# Side chains at the interface of a minibinder and a Filifactor alocis DUF4825 protein

The target was a DUF4825 domain-containing protein from Filifactor alocis, and the sequence used may cover just one domain of it.

Target sequence: MKYLRQRIYCVSMILMALIYFAGCNRTEISELQEDDALTQYHTEYVGDSTKVIQITSKQSYPPGYSYDHIAIESKEEPYGLTVYLTVEGADDDSKKKLKENANVTFELIGNLESIKYIDARTAEEIASFTRES

Starting minibinder, 82 residues: SEAELRARLEAAFDFEFFFDQTLPEQGLTPTTVTDAQLEAMAEKALQDILQGMSMSPAVQERAREIILERFREVKREALAQQ

Predicted starting complex, target first:
Amino acid sequence: MKYLRQRIYCVSMILMALIYFAGCNRTEISELQEDDALTQYHTEYVGDSTKVIQITSKQSYPPGYSYDHIAIESKEEPYGLTVYLTVEGADDDSKKKLKENANVTFELIGNLESIKYIDARTAEEIASFTRES
Amino acid sequence: SEAELRARLEAAFDFEFFFDQTLPEQGLTPTTVTDAQLEAMAEKALQDILQGMSMSPAVQERAREIILERFREVKREALAQQ
């Protein structure tokens, strides 16, 4: 009960910060709002499918990529996740920025050890990461 | 194809985790969950899986049927282990 009240205060403080900084801090407000939207889906288990889908589908991907669907690899360790992306005009810089998406995903899914990003149309691997890479 | 759809749905959702972890968090067990609740849960799972995707109504209906079939199967297996 006391932990629930503290978590409510954390969310409230983030929302109040968004209101308080209306005006010149639009970029920070947007990032705080995205963190709040994703933090509520934190889970220790890659098998927590509803949360895992929300975490992956609600992220902002680099230019030229958009979310399509996932495949969860939870039958044996090390646990993995495949994120299928629609690719339209992505370049090498956009591919490299997928590391940032992977890091957010690892932070939010506690037992996840690897992520693959695959082109949904060609089935070609775009990138892959492990938790410590 | 039907086989591809089924494989994609099976990969996108861990049905056994749902019964082992998610149901108990909601105060439900394989014994207490009703078929109407499973139907509602199947609809929610479908919406989660299809997020951002466009599918024909026929494919969506078939996907819902597959998800519900899997929920019912995992329920039966859980009850058989009691």
């Amino acid at each position: 009960m006391k932990y629930l009240r503290q978590r409510i205060y954390c969310v409230s403080m983030i929302l109040m910060a968004l209101i308080y900084f209306a005006g010149c801090n639009r970029t920070e407000i947007s990032e705080l709002q995205e963190d709040d939207a994703l933090t509520q889906y934190h889970t220790e288990y890659v098998g927590d499918s509803t949360k895992v889908i929300q975490i992956t589908s609600k992220q902002s991907y680099p230019p030229g990529y958009s979310y399509d669907h996932i495949a969860i690899e939870s039958k044996e360790e090390p646990y993995g996740l495949t994120v299928y992306l629609t690719v339209e005009g992505a370049d090498d810089d956009s591919k490299k920025k997928l590391k940032e998406n992977a890091n957010v995903t690892f932070e939010l899914i506690g037992n996840l050890e690897s992520i693959k990003y695959i082109d949904a149309r060609t089935a070609e691997e775009i990138a892959s990461f492990t938790r410590e890479s | 194809s039907e086989a591809e759809l089924r494989a994609r749905l099976e990969a996108a959702f861990d049905f056994e985790f749902f019964f082992d972890q998610t149901l108990p968090e909601q105060g439900l067990t394989p014994t207490t969950v009703t078929d109407a609740q499973l139907e509602a849960m199947a609809e929610k799972a479908l919406q989660d899986i299809l997020q951002g995707m466009s599918m024909s109504p026929a494919v969506q209906e078939r996907a819902r049927e597959i998800i519900l079939e899997r929920f019912r199967e995992v329920k039966r297996e859980a009850l058989a282990q009691q």

The site on the target combined a strand running from Y67 to I72, a helical face carrying S49, T50, I53, Q54 and S57, and loop residues including Y45, G47, D48, S74 and K75. All structures and effects described here came from computed models of the interface, with no experiments behind them. Each mutant was made from the best design up to that point, called the template, and compared with it.

## Helices 1 and 2 along the site

Changing E to D at position 16, in binder helix 2, was predicted to improve binding. Neither residue made a lasting contact with the target, so the interface offered no direct explanation. The substitution kept the negative charge while shortening the side chain by one carbon, and D16 became part of the template.

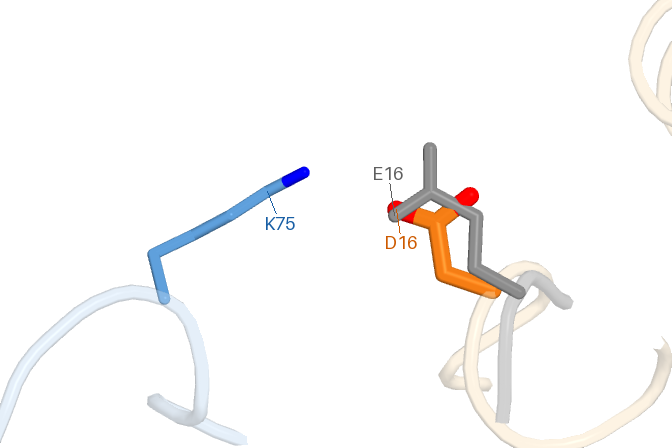
E to D at binder position 16 with target K75, showing the old side chain in gray, the new one in orange and the target in blue. In every panel, a dashed line is a polar contact in that particular model; only those that persist from model to model count as bonds in the text.

With A to N at position 11, in helix 1, predicted affinity stayed about level. Both residues rested against target A71 and formed a backbone-to-backbone hydrogen bond with target I72. That bond needs no particular side chain, which probably explained why the amide made so little difference. The template kept A11.

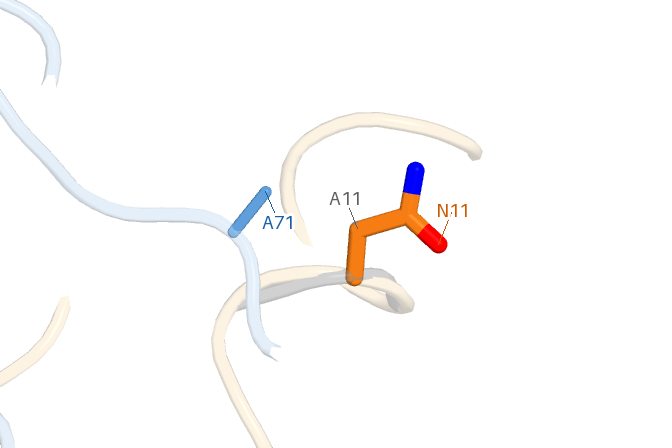
A to N at binder position 11, beside target A71.

The mutant with F to M at position 17, in helix 2, was far less likely to bind, by the model. Binder F17 had lain against target Y45, G47 and D48, whereas the methionine version could not be placed reliably on the target. A flat, rigid ring can cover a glycine-containing stretch of backbone, and a flexible methionine was presumably a poor replacement. F17 stayed.

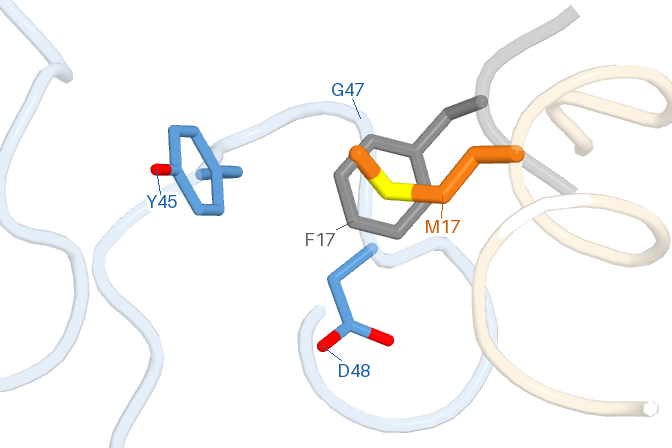
F to M at binder position 17, with target Y45, G47 and D48.

A to Y at position 11 had an essentially neutral predicted effect. The tyrosine preserved the contact with target A71 and the backbone bond to I72, and also reached target K75. There was evidently room for a ring, but the extra contact brought no clear benefit, and the template was unchanged.

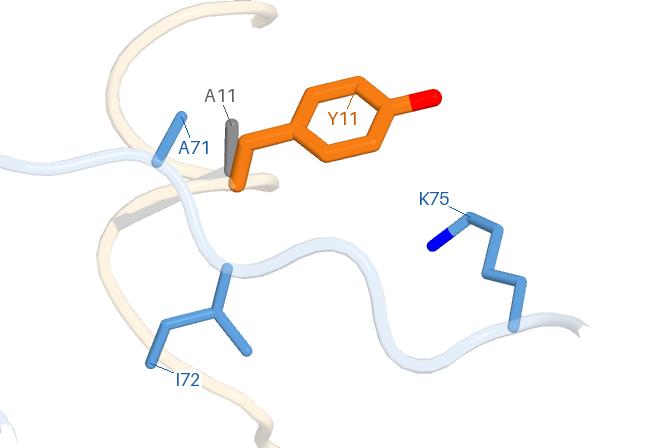
A to Y at binder position 11, with target A71, I72 and K75.

The next mutant combined R to E at position 8, A to Y at position 12 and P to E at position 57. Predicted affinity decreased sharply, and the model found no convincing complex. In the template, helix 1 residue R8 leaned on target H69, its neighbour A12 grazed target S49, I53, I70 and I72, and P57 in helix 4 had no regular partner. Charge reversal near target D68 or crowding at position 12 could each have hurt, but the substitutions could not be separated. None was kept.

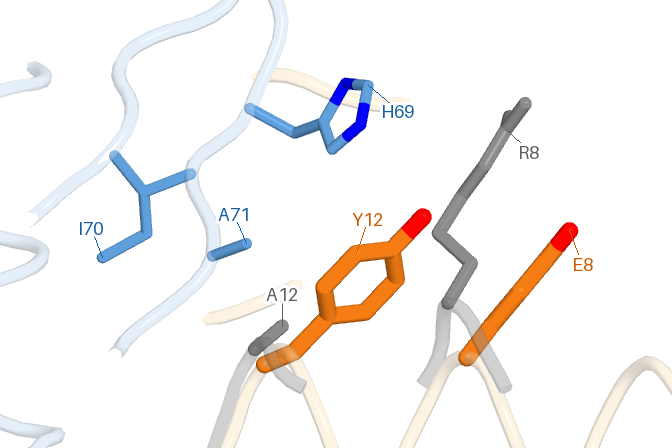
A to Y at binder position 12 and R to E at position 8, with target H69, I70 and A71.

Together, A to S at position 11, T to E at position 31 and V to T at position 59 had a positive predicted effect. Binder S11 made the same contacts with target A71 and I72 as the alanine had. Position 31, in a loop, and position 59, in helix 4, had no persistent target contact before or after. The binder became more polar, but the contacts did not account for the gain, and no single substitution could be credited. All three entered the template.

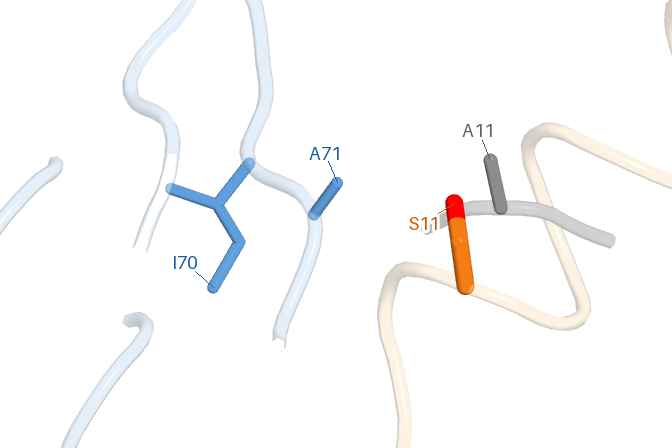
A to S at binder position 11, next to target I70 and A71.

## The binder loop at position 14 and its neighbours

A mutant carrying D to Y at position 14, D to Y at position 16 and K to R at position 44 was predicted to impair binding severely. No trustworthy arrangement of the complex emerged. Binder D14 had sat against target G47, with a backbone hydrogen bond to S49 and another hydrogen bond to S74. Binder D16 had no stable contact, and K44 in helix 3 only brushed target T50. Losing D14 was a plausible cause, although this combination could not establish it. The template stood.

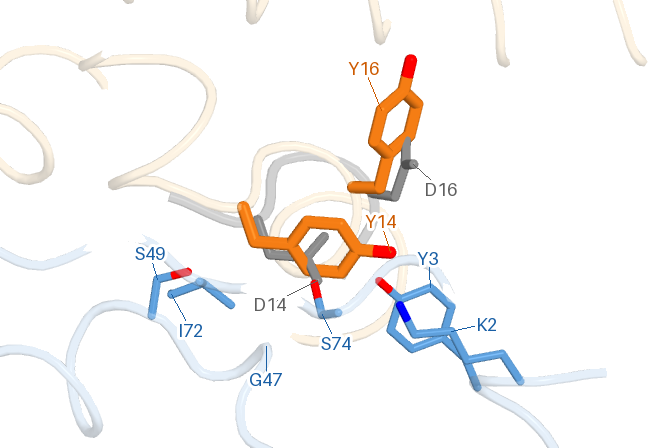
D to Y at binder positions 14 and 16, with the mutant laid onto the template's pose and target K2, Y3, G47, S49, I72 and S74 drawn.

For A to L at position 12, the predicted effect was strongly negative. The alanine had lightly touched target S49, I53, I70 and I72. The leucine pressed on target H69 and I70, while binder D48 in helix 3 lost its packing against target I53. The larger side chain may have propped the surfaces apart, so that a firmer local contact came at the cost of the overall fit. It was not adopted.

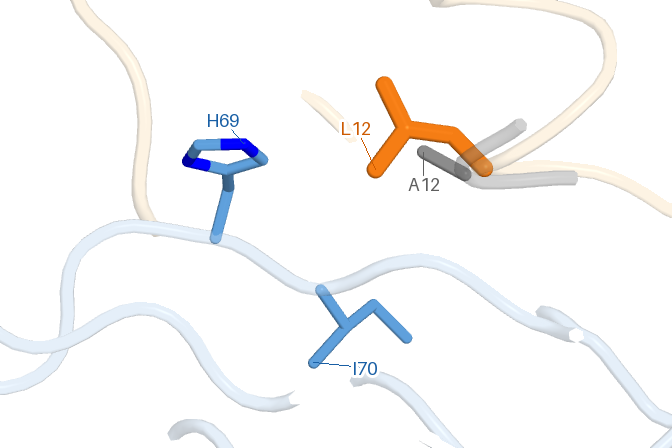
A to L at binder position 12, facing target H69 and I70.

Predicted affinity also fell steeply with A to D at position 12. The aspartate made only glancing contacts, with alanine's former neighbours and with target H69, and binder D48 gained packing on target T50. A carboxylate among isoleucines would likely give up water without finding a good partner. Taken with the leucine result, this suggested a tight, largely nonpolar space, and A12 remained.

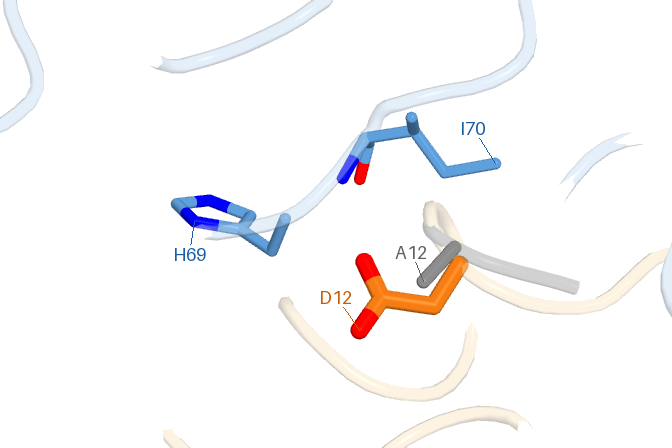
A to D at binder position 12, with target H69 and I70.

F to Y at position 17 left the design about as likely to bind, by the model. Tyrosine covered the same target residues, Y45, G47 and D48, and elsewhere binder Q51 picked up a hydrogen bond to target Q54. Set against the methionine mutant, this pointed to the aromatic ring as the important feature, with the hydroxyl simply tolerated. The template retained F17.

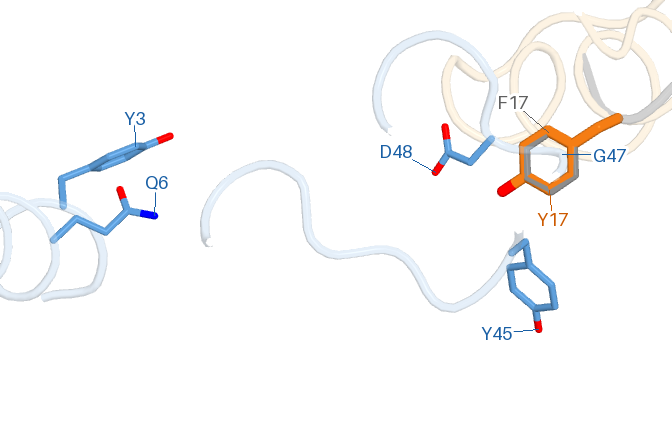
F to Y at binder position 17, with target Y3, Q6, Y45, G47 and D48.

## The rim and outer surface

E to R at position 39, in helix 3, was predicted to impair binding. Neither side chain engaged the target consistently, so the contacts left the result unexplained. Reversing the charge might have altered the binder's own electrostatics, but that was only a guess. E39 was kept.

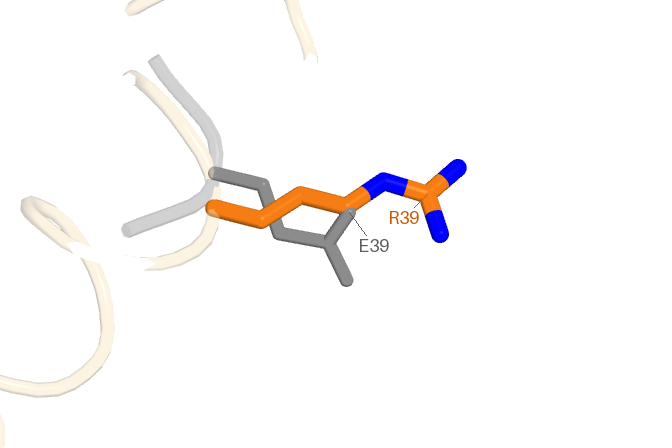
E to R at binder position 39, with no target residue near enough to draw.

After Q to K at position 21, in helix 2, predicted affinity hardly moved. The glutamine had no steady partner, and the lysine just reached target Y45. So light a touch from a flexible side chain probably added little, and the template continued with Q21.

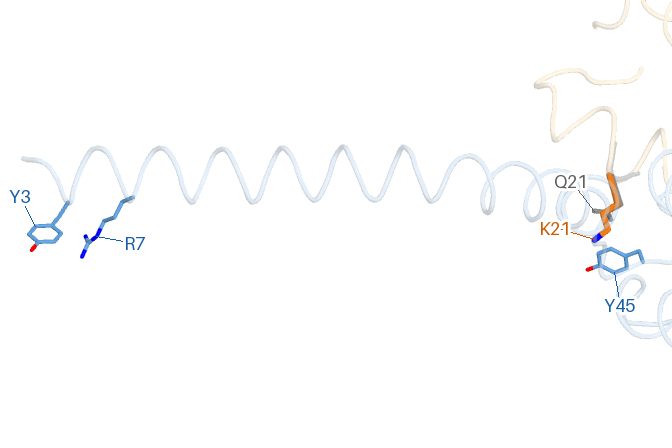
Q to K at binder position 21, with target Y3, R7 and Y45.

The predicted effect of A to S at position 58, in helix 4, was negligible. Both residues stayed clear of the target, consistent with an added hydroxyl mattering little there. This substitution was not carried forward.

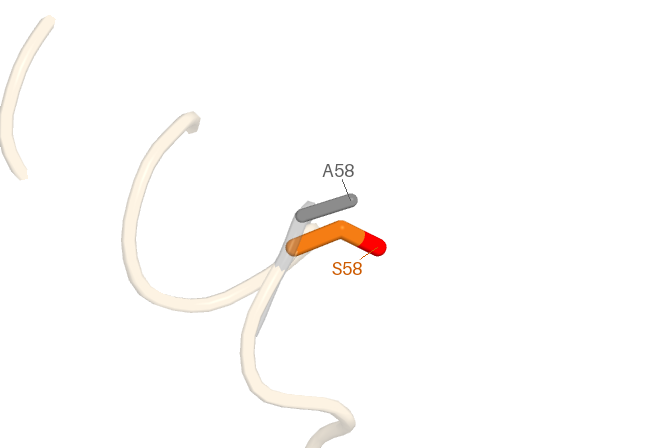
A to S at binder position 58, too far from the target for any of its residues to be drawn.

## The central loop and the flanking helices

D to H at position 14 made the design much less likely to bind, by the model. The histidine kept the packing on target G47 and the backbone hydrogen bond to S49, and added contact with I72, but the hydrogen bond to target S74 disappeared. Elsewhere, binder D48 lost its hydrogen bond to target T50, while binder M53 gained contact with target D68. A compact carboxylate is a good acceptor for a serine hydroxyl, and the bulkier ring apparently could not fill that role. D14 stayed in the template.

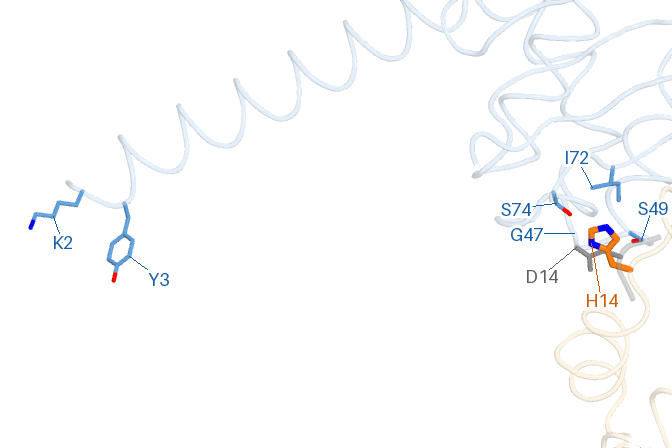
D to H at binder position 14, with target K2, Y3, G47, S49, I72 and S74.

Combining F to L at position 13, D to W at position 16 and D to Y at position 48 had a strongly negative predicted effect. The model could not settle on a bound structure. In the template, loop residue F13 had packed against target S49, D16 had no regular contact, and binder D48 had hydrogen-bonded to target T50 while touching I53. Two contacts with the target's helix were thus altered at once, and the blame could not be assigned. The mutant was dropped.

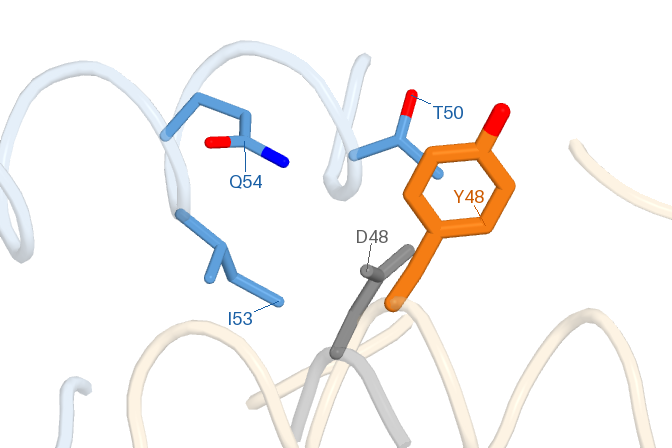
D to Y at binder position 48, with target T50, I53 and Q54.

With R to Y at position 8, S to W at position 11 and I to V at position 49, predicted affinity decreased greatly. Again there was no dependable model of the complex. Binder R8 had contacted target H69, S11 had met target A71 and I72, and I49 in helix 3 had skimmed target I53. Since tyrosine had been tolerated at position 11, bulk there was not an obvious explanation. Both mutants that replaced R8 fared badly, but each carried other substitutions. The template was left as it was.

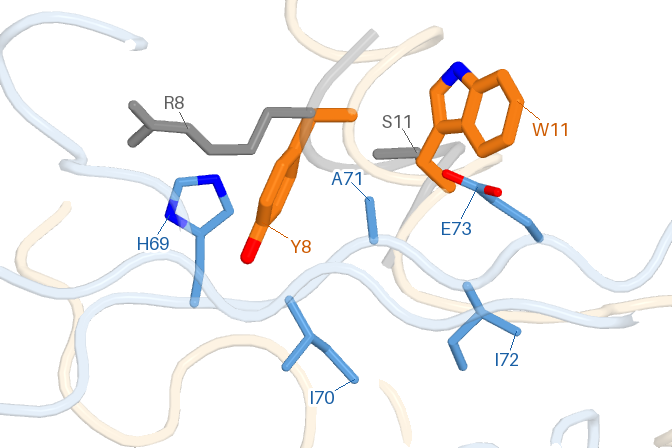
S to W at binder position 11 and R to Y at position 8, along target H69, I70, A71, I72 and E73.

T to N at position 22, in helix 2, increased predicted affinity. Neither residue held a contact with the target, but the binder shifted on the site. Binder R8 gained a hydrogen bond to target H69, F13 reached target I53, and binder D48 traded packing on I53 for packing on T50. The benefit was probably indirect, through this repositioning. The mutant became the template.

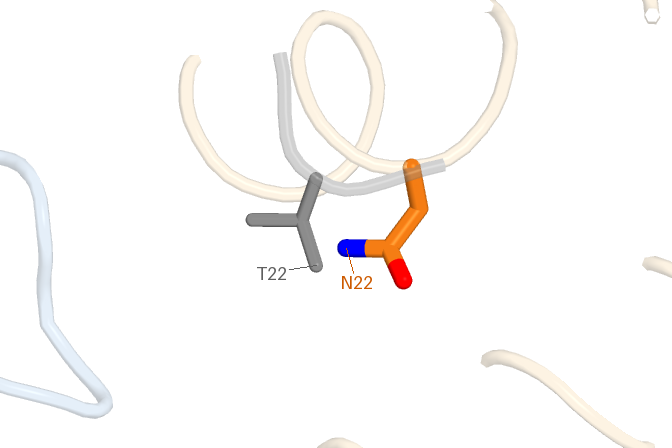
T to N at binder position 22, with no target residue within drawing range.

## The interface as a whole

That mutant was the best design overall and was far more likely to bind than the starting one, by the model. It carried D16, S11, E31, T59 and N22, of which only S11 steadily touched the target.

Final sequence: SEAELRARLESAFDFDFFFDQNLPEQGLTPETVTDAQLEAMAEKALQDILQGMSMSPATQERAREIILERFREVKREALAQQ

Its complex was modelled with confidence. Binder F17 also contacted target L4, and binder P24 packed on target R5. The starting salt bridge between binder R8 and target D68 was absent, and binder R70 lay near the like-charged target K75, a possible liability that no mutant tested.

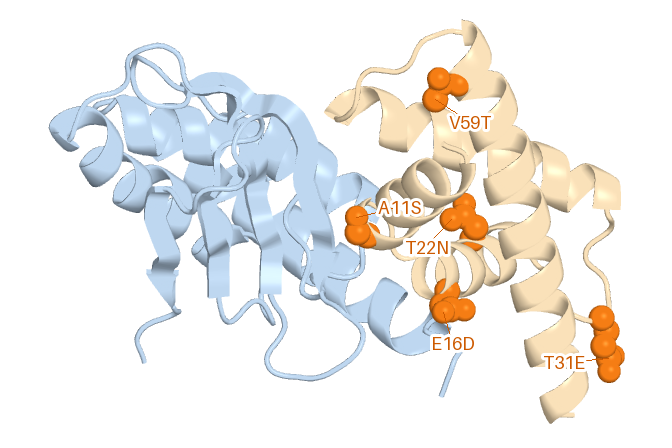
The final complex, with the target in pale blue, the binder in pale orange and side chains that differ from the start as orange spheres.

For this target, the predictions favored an aromatic ring, F or Y, at binder position 17 over target Y45, G47 and D48. They also favored aspartate at position 14 to reach target S74, and a small alanine at position 12 near the target's isoleucines. Position 11 supplied a backbone bond to target I72 and accepted A, S, N or Y. Binder R8 against target H69, F13 against S49 and I53, and D48 against T50 looked worth preserving, although none was changed alone.

Away from direct contact, the predictions preferred D at position 16, N at position 22, and E31 and T59 in combination with S11. They argued against methionine at position 17, histidine at 14, a larger or charged side chain at 12, and arginine at 39.